# Side-chain replacements in a minibinder against a peptidase C39 domain

The target is a peptidase C39 domain-containing protein from Enterobacterales.

Target sequence: MKTHPQYEPWLQGMLIIAKHYRLDFSAEHVRVTINHESQSPRQLVLEEMARQLGLGMRVVAAEAVSLDPWRLPLLAEFTGGQIAVITRMDNEGNVSLQFSGDGGLETTLTLEALGTRLKTLLVLRPLESTPDARGRLH

Starting binder sequence: MSEERRRRFLARAREIGERFRERGFEAELEVDEELDEVALILKKGGTEYAVVQLSMIGNYLLLDDRNNELLGMSKEIEPLLEIIEQ

Predicted structure:
């Protein structure tokens, strides 16, 4: 199993989420680790990628989670194989996403349109071992 | 996860909510049973102000409700209380 080309979209999404939580880990270290020959199941590889970025990971089926703004950001796999970070949701049911490979471009979908396209959601949260952080008000 | 641990987690979340209420915030708890997470939705003057996200296995997070931006992250709630009281 080749691990790196298939995992790059996932890494890009994880980096967006890590940045959101002010986690400062090297993407190059993650890429080096993944490039070691591995026959590990996909979920184990993703968990290791997340751990190296300071994130704990849970996989949840898309239909099992009710999206609320406070649960965002989330990492999503779409039925066509696309990977995106769901970044925001407004009060009118519109959802903002950043697809991997789009250079930070935001795409907007309704919740209904999103629901028909989602396959899998990954919940990524800062591990307890990560240092305290403060955001900037500006 | 045992029901006892979940019950203690929810009790802790309610206690934290009361601490924010004592400081003049309205606080509403939103429980996510699937993720074992609680959002403490904070309002001031009737306006949504911030969200405290509590997890059984992770750090506490303080988020800007408008922009979903991280304002603080800590294992303890006290640093987050200090941030929001500016």
């Amino acid at each position: 199993m080749k691990t790196h080309p298939q995992y790059e979209p996932w890494l890009q999404g994880m980096l967006i989420i890590a940045k959101h939580y002010r986690l400062d880990f090297s993407a190059e270290h993650v890429r080096v680790t993944i490039n070691h020959e591995s026959q590990s199941p996909r979920q184990l590889v993703l968990e290791e990628m997340a751990r190296q970025l300071g994130l704990g990971m849970r996989v949840v089926a898309a239909e099992a989670v009710s999206l609320d703004p406070w649960r965002l950001p989330l990492l999503a796999e779409f039925t066509g194989g696309q990977i995106a970070v769901i970044t925001r949701m407004d009060n009118e049911g519109n959802v903002s996403l950043q697809f991997s490979g789009d250079g930070g471009l935001e795409t907007t979908l309704t919740l209904e349109a999103l629901g028909t396209r989602l396959k899998t959601l990954l919940v990524l949260r800062p591990l307890e071992s990560t240092p305290d952080a403060r955001g900037r008000l500006h | 996860m045992s029901e006892e641990r979940r019950r203690r987690f929810l009790a802790r979340a309610r206690e934290i909510g009361e601490r924010f209420r004592e400081r003049g915030f309205e606080a509403e708890l939103e429980v996510d049973e699937e993720l074992d997470e609680v959002a403490l939705i904070l309002k001031k003057g009737g306006t949504e102000y911030a969200v405290v996200q509590l997890s059984m296995i992770g750090n506490y997070l303080l988020l800007d409700d408008r922009n979903n931006e991280l304002l603080g992250m800590s294992k303890e709630i006290e640093p987050l209380l200090e941030i929001i009281e500016q």

All structures and outcomes here are computed, and none has been confirmed by experiment.

## The binder's strands and the target's Trp70, Arg125 and tail

The first variant changes binder Glu37 to Arg and Ala39 to Leu. Both original residues rest against the target's Trp70, and Glu37 forms a salt bridge with its Arg125. Checked in silico, the pair looks like a large downgrade from the starting design, which remains the reference, meaning the best design so far. No reliable bound structure emerges. Repulsion from Arg125 and crowding at Trp70 are plausible causes that cannot be separated.

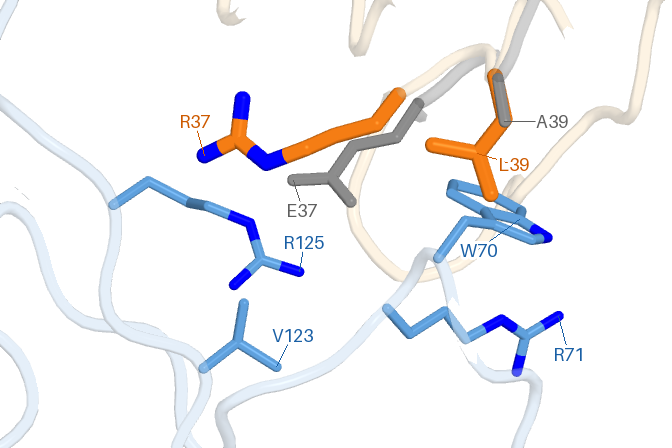
Glu37 to Arg and Ala39 to Leu, overlaid on the earlier pose near target Trp70 and Arg125, with old side chains gray, new ones orange and target residues blue. Dashes in these pictures mark polar contacts in a single prediction; only those that persist from model to model count as bonds in the text.

Binder Leu71, whose backbone hydrogen-bonds to that of target Gly135, becomes Phe. After this replacement, the binder is predicted to hold the target about as tightly as the reference does, and Leu stays. Phe keeps the bond and adds contact with target Arg136 and Leu137, apparently to little benefit.

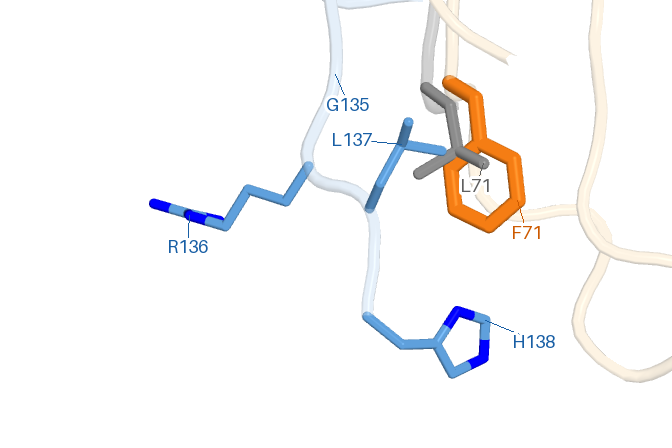
Leu71 to Phe beside target Gly135, Arg136 and Leu137.

The next variant combines Met56 to Asp with Leu62 to Tyr, at binder positions that lack lasting contact with the target. Predicted binding improves, and this variant becomes the reference. Asp56 forms a salt bridge with target Arg58, while Tyr62 lies against target Tyr21, Arg125 and Pro126. The binder shifts, and its Tyr60 meets Pro126 as its Leu61 withdraws. The charge pair and the aromatic packing may both contribute.

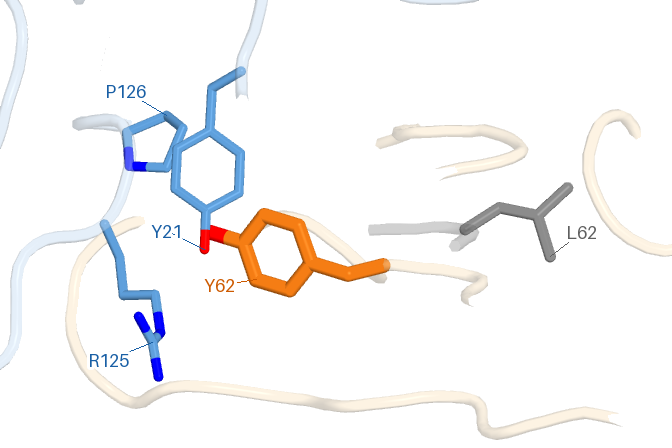
Leu62 to Tyr among target Tyr21, Arg125 and Pro126.

Binder Glu30 to Asp, Ser55 to His and Leu71 to Lys are made together. Glu30 sits near the similarly charged target Asp68, Ser55 touches target Arg125, and Leu71 now has no persistent partner. In the model, the set appears to leave binding unaffected, and it is not kept. Asp30 only grazes target Trp70 and Arg71, His55 still touches Arg125, and Lys71 finds no partner, so little chemistry seems to be gained.

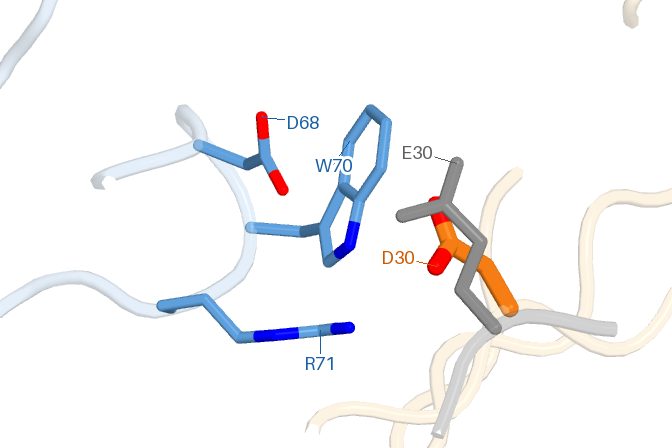
Glu30 to Asp near target Asp68, Trp70 and Arg71.

Another variant changes binder Glu37 to Asp, Asn59 to Arg and Pro79 to Tyr. On the target, Glu37 engages Trp70 and Arg125, Asn59 touches Glu128, and Pro79 brushes His138. These replacements probably leave the binder less tightly bound in the model, and they are dropped. Arg59 gains a salt bridge to Glu128 and Tyr79 a hydrogen bond to target Arg134, but Asp37 loses the bridge to Arg125, which may outweigh both.

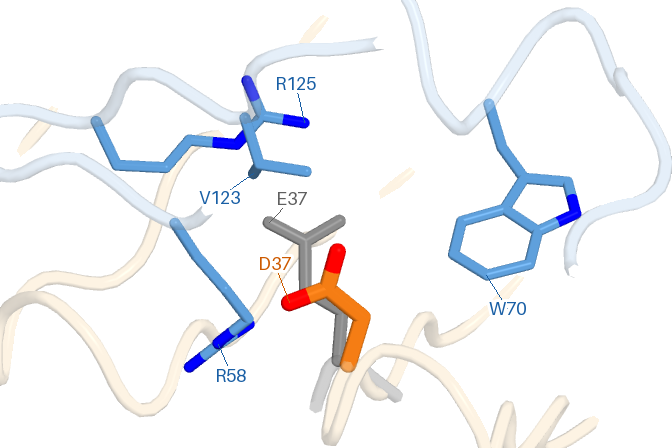
Glu37 to Asp near target Trp70 and Arg125.

Binder Tyr60 to Ser and Tyr62 to Leu remove rings that both contact target Pro126. Tyr60 also hydrogen-bonds to target Arg136, and Tyr62 reaches Tyr21 and Arg125. This variant seems, by prediction, to bind less strongly than the reference and is set aside. Neither new residue holds a contact, and the binder shifts to put Leu61 back against Tyr21 and Pro126. At least one ring therefore seems important.

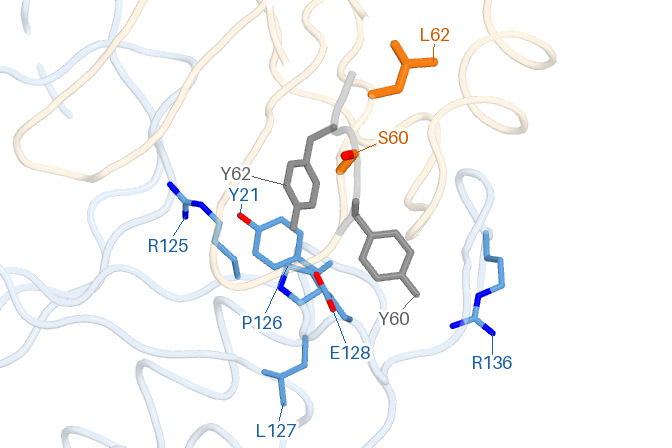
Tyr60 to Ser and Tyr62 to Leu around target Tyr21, Pro126 and Arg136.

Binder Glu37 to Asp is then tested alone, at the position touching target Trp70 and Arg125. The computed result is a downgrade, so Glu stays. Asp retains both the Trp70 contact and the salt bridge, so the contacts do not explain the loss. The shorter side chain may fit less well despite its matching charge.

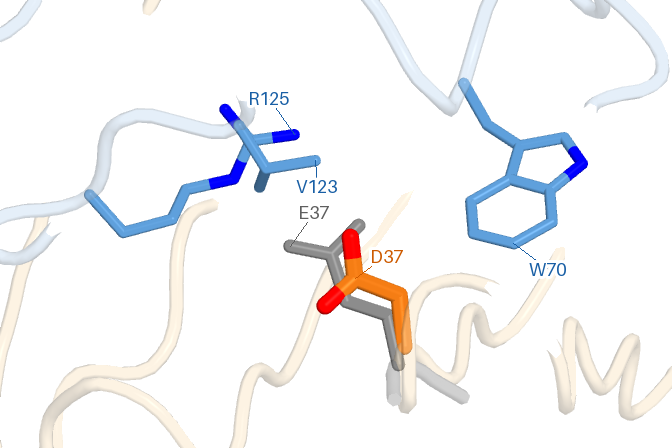
Glu37 to Asp with target Trp70, Val123 and Arg125.

Binder Ala39, which rests on target Trp70, becomes Glu. With this replacement, the modeled binder holds on more loosely than the reference, which is retained. Glu39 scarcely reaches Trp70, and binder Glu37 and Gln53 lose their packing against it too. A long, charged side chain likely disturbs a close fit that the methyl group of Ala allows.

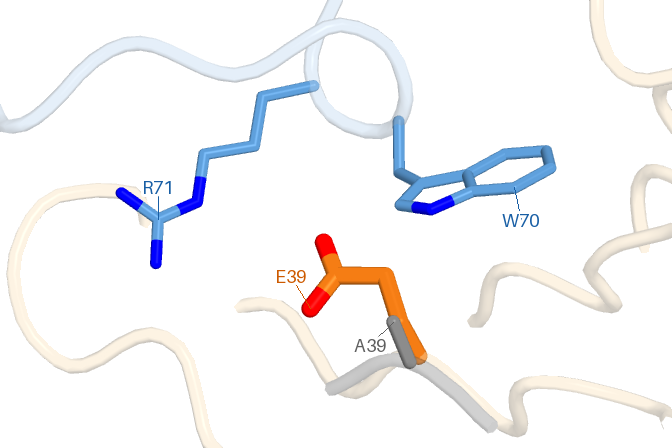
Ala39 to Glu beside target Trp70 and Arg71.

Binder Met73 to Asp alters a residue that contacts target Pro126 and Arg136 and pairs its backbone with Leu137. Predicted binding worsens, and Met stays. Asp73 keeps none of these contacts, and packing at target Trp70 also thins. A short carboxylate is probably a poor substitute for a flexible, nonpolar chain here.

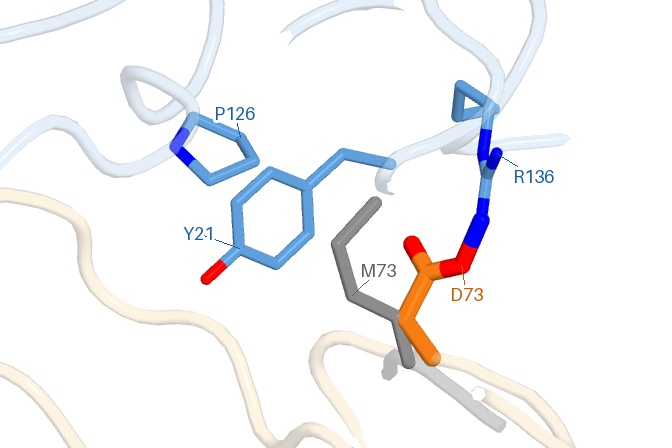
Met73 to Asp near target Tyr21, Pro126 and Arg136.

The neighboring binder Gly72, in only slight contact with target Leu137, becomes Phe. As modeled, this appears to leave binding about the same, and it is not carried forward. The ring lies against target Arg134 and Gly135. As at position 71, extra bulk along the target's tail seems to add little.

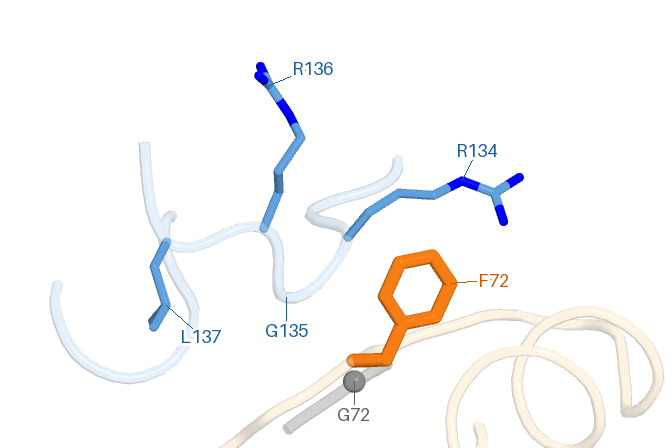
Gly72 to Phe alongside target Arg134, Gly135 and Leu137.

## The target's Arg58 strand and His20–Tyr21 patch

Binder Glu30 to Ser, Glu34 to Ala and Tyr62 to Pro come together. Glu30 lies near target Asp68, Glu34 skims target Arg58, Val60 and Ala64, and Tyr62 covers target Tyr21, Arg125 and Pro126. The prediction is that they probably leave the binder far less tightly bound, so they are discarded. No dependable complex is obtained. Pro62 is the likeliest cause, since it removes the aromatic ring and suits a strand poorly, but it is not isolated.

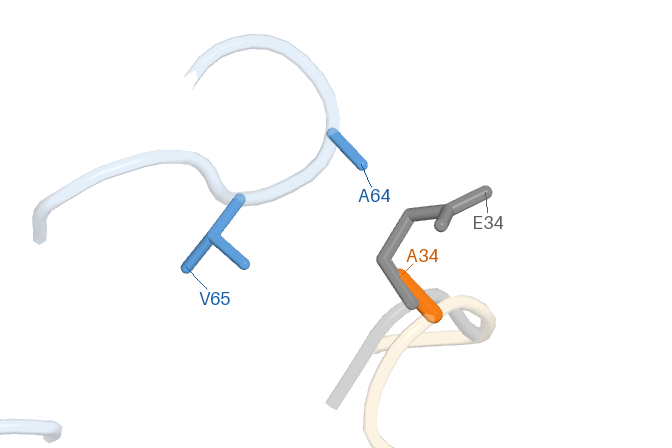
Glu34 to Ala near target Ala64 and Val65.

Binder Asp36, which forms a salt bridge with target Arg58, becomes Gly. The variant is predicted to bind more strongly than the reference and takes its place. Gly36 hardly contacts Arg58, but binder Ile57 now lies against that arginine and binder Tyr60 engages target Thr130. With Asp56 available to pair with Arg58, a second acid may be worth less than the room its removal creates.

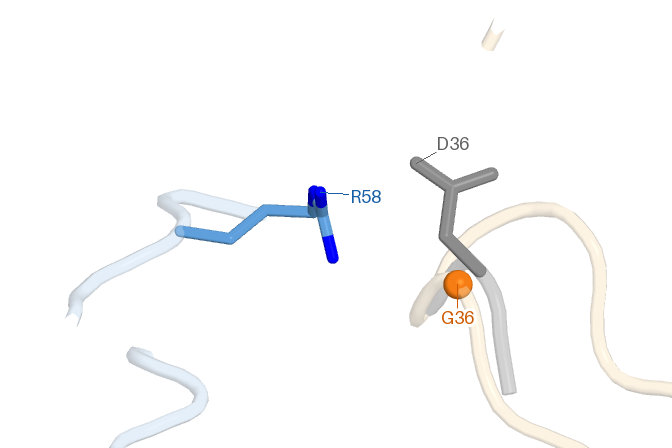
Asp36 to Gly beside target Arg58.

The next variant pairs binder Glu30 to Lys with Leu35 to Val. Glu30 hydrogen-bonds to target Trp70 but remains close to Asp68, while Leu35 touches target Val60 and Val65 and bonds through its backbone to Arg58. In silico the pair looks like an upgrade, and it becomes the reference. Lys30 lies against Trp70, and Val35 keeps the backbone bond while moving its packing to target Val123. Relief of repulsion near Asp68 may help, although Asp and Ser at position 30 were also tried only alongside other replacements.

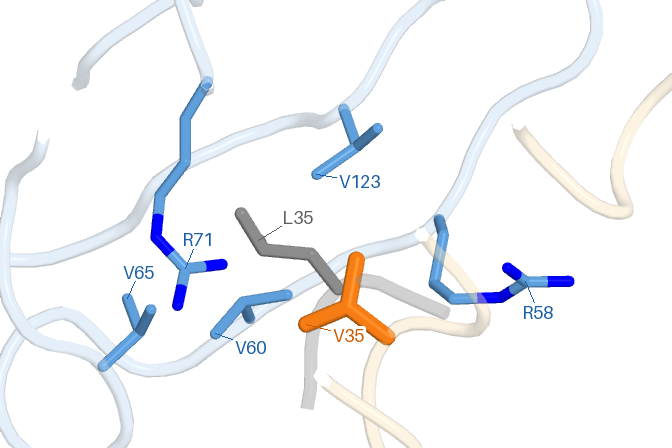
Leu35 to Val among target Arg58, Val60, Val65 and Val123.

Binder Asp64, only marginally in touch with target His20 and Leu72, becomes Tyr. The binder is then expected to hold on more tightly than the reference does, and Tyr64 is carried forward. It both stacks against and hydrogen-bonds to His20, and binder Met73 gains contact with target Tyr21. A ring with a polar tip plausibly suits a histidine that the short Asp could hardly reach.

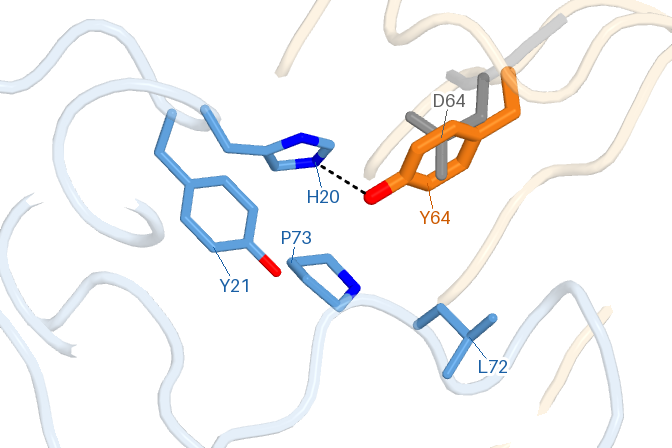
Asp64 to Tyr beside target His20 and Tyr21.

## The binder's 56–60 loop and the surfaces around target Arg125

Binder Asp56 to Pro, Ile57 to Lys and Tyr60 to Lys remodel one loop. On the target, Asp56 pairs with Arg58, Ile57 contacts Gly56, Arg58 and Arg125, and Tyr60 runs along Pro126, Glu128 and Ser129. Predicted binding worsens sharply, and the reference stands. Pro56 touches Arg125, and both lysines hydrogen-bond around Glu128, but the Arg58 salt bridge, the Tyr60 packing and the bond from Tyr64 to His20 disappear. Added positive charge near the target's arginines may compound these losses.

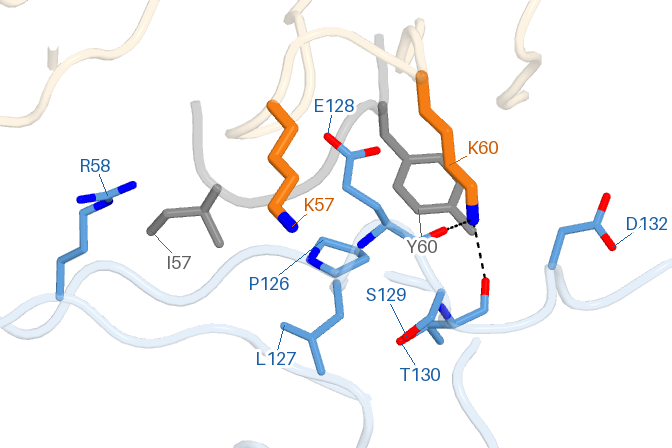
Ile57 to Lys and Tyr60 to Lys near target Arg58, Pro126 and Glu128.

Binder Glu37 to Tyr and Tyr64 to Arg replace partners of target Trp70 and Arg125 and of target His20, respectively. In the model, they appear to impair binding severely, and neither is kept. Tyr37 spreads across Trp70, Arg71 and Arg125, while Arg64 hydrogen-bonds to His20, Tyr21 and the Leu72 backbone. However, the salt bridge is gone and Arg64 brings positive charge near Arg125. That repulsion, or the bulk of Tyr37, may outweigh the added contacts.

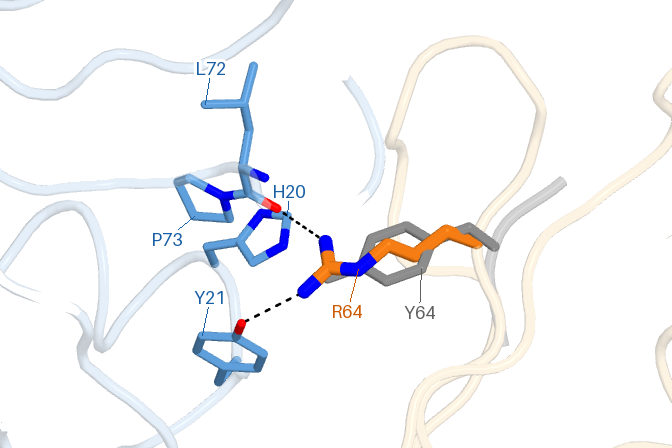
Tyr64 to Arg near target His20, Tyr21 and Leu72.

Binder Val35 to Leu, Glu37 to Gln and Asp65 to Asn are combined. Val35 contacts target Arg58 and Val123, Glu37 engages target Trp70 and Arg125, and Asp65 has no stable partner. The variant probably binds more tightly, according to the prediction, and becomes the reference. The restored Leu35 reaches target Val60, Val65, Arg71 and Val123. Gln37 hydrogen-bonds to Arg125 and the Trp70 backbone, binder Gln53 regains its packing on Trp70, and Asn65 remains unengaged. Credit cannot be divided, but the result suggests that length and hydrogen bonding matter more than negative charge at position 37.

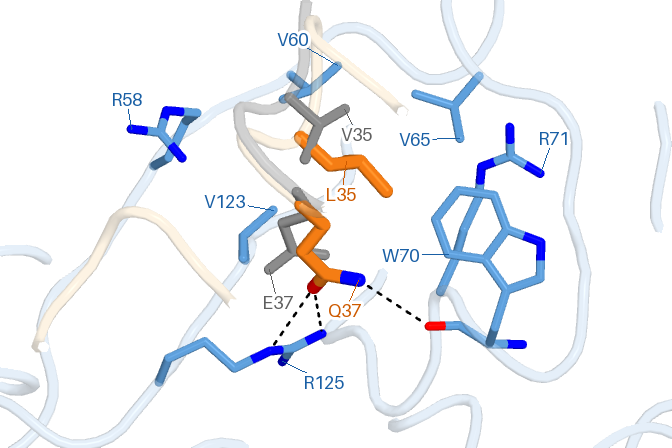
Val35 to Leu and Glu37 to Gln among target Val60, Val65, Trp70, Val123 and Arg125.

## The complex as a whole

That variant is the best overall, with a confidently modeled interface and predicted binding far better than the starting design's. It carries Lys30, Gly36, Gln37, Asp56, Tyr62, Tyr64 and Asn65.

Final binder sequence: MSEERRRRFLARAREIGERFRERGFEAELKVDEELGQVALILKKGGTEYAVVQLSDIGNYLYLYNRNNELLGMSKEIEPLLEIIEQ

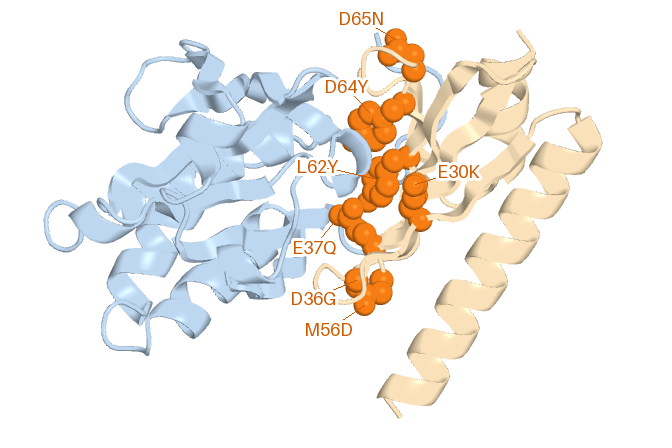
The final complex, with the target pale blue, the binder pale orange and side chains that differ from the start as orange spheres.

Around target Trp70, the predictions favor a small Ala at binder position 39 and Gln or Glu at 37, long enough to engage Arg125 well. Lys30 and Gln53 complete this site, with Asp32 paired to target Arg71. Along the target's Arg58 strand, they favor nonpolar Leu35 and Ile57, acidic Asp56 and an unobtrusive Gly36. The surface formed by target His20, Tyr21 and Pro126 appears to want tyrosines at 60, 62 and 64 and nonpolar Met73. Several of these preferences rest on combined replacements or on contacts alone.

The predictions disfavor Asp at 37 or 73 and Glu at 39, as well as combinations that remove those tyrosines, put Pro at 56 or 62, or bring positive charge toward the target's Arg58 and Arg125. Larger side chains at 71 and 72 add contacts with the target's tail but bring no predicted gain.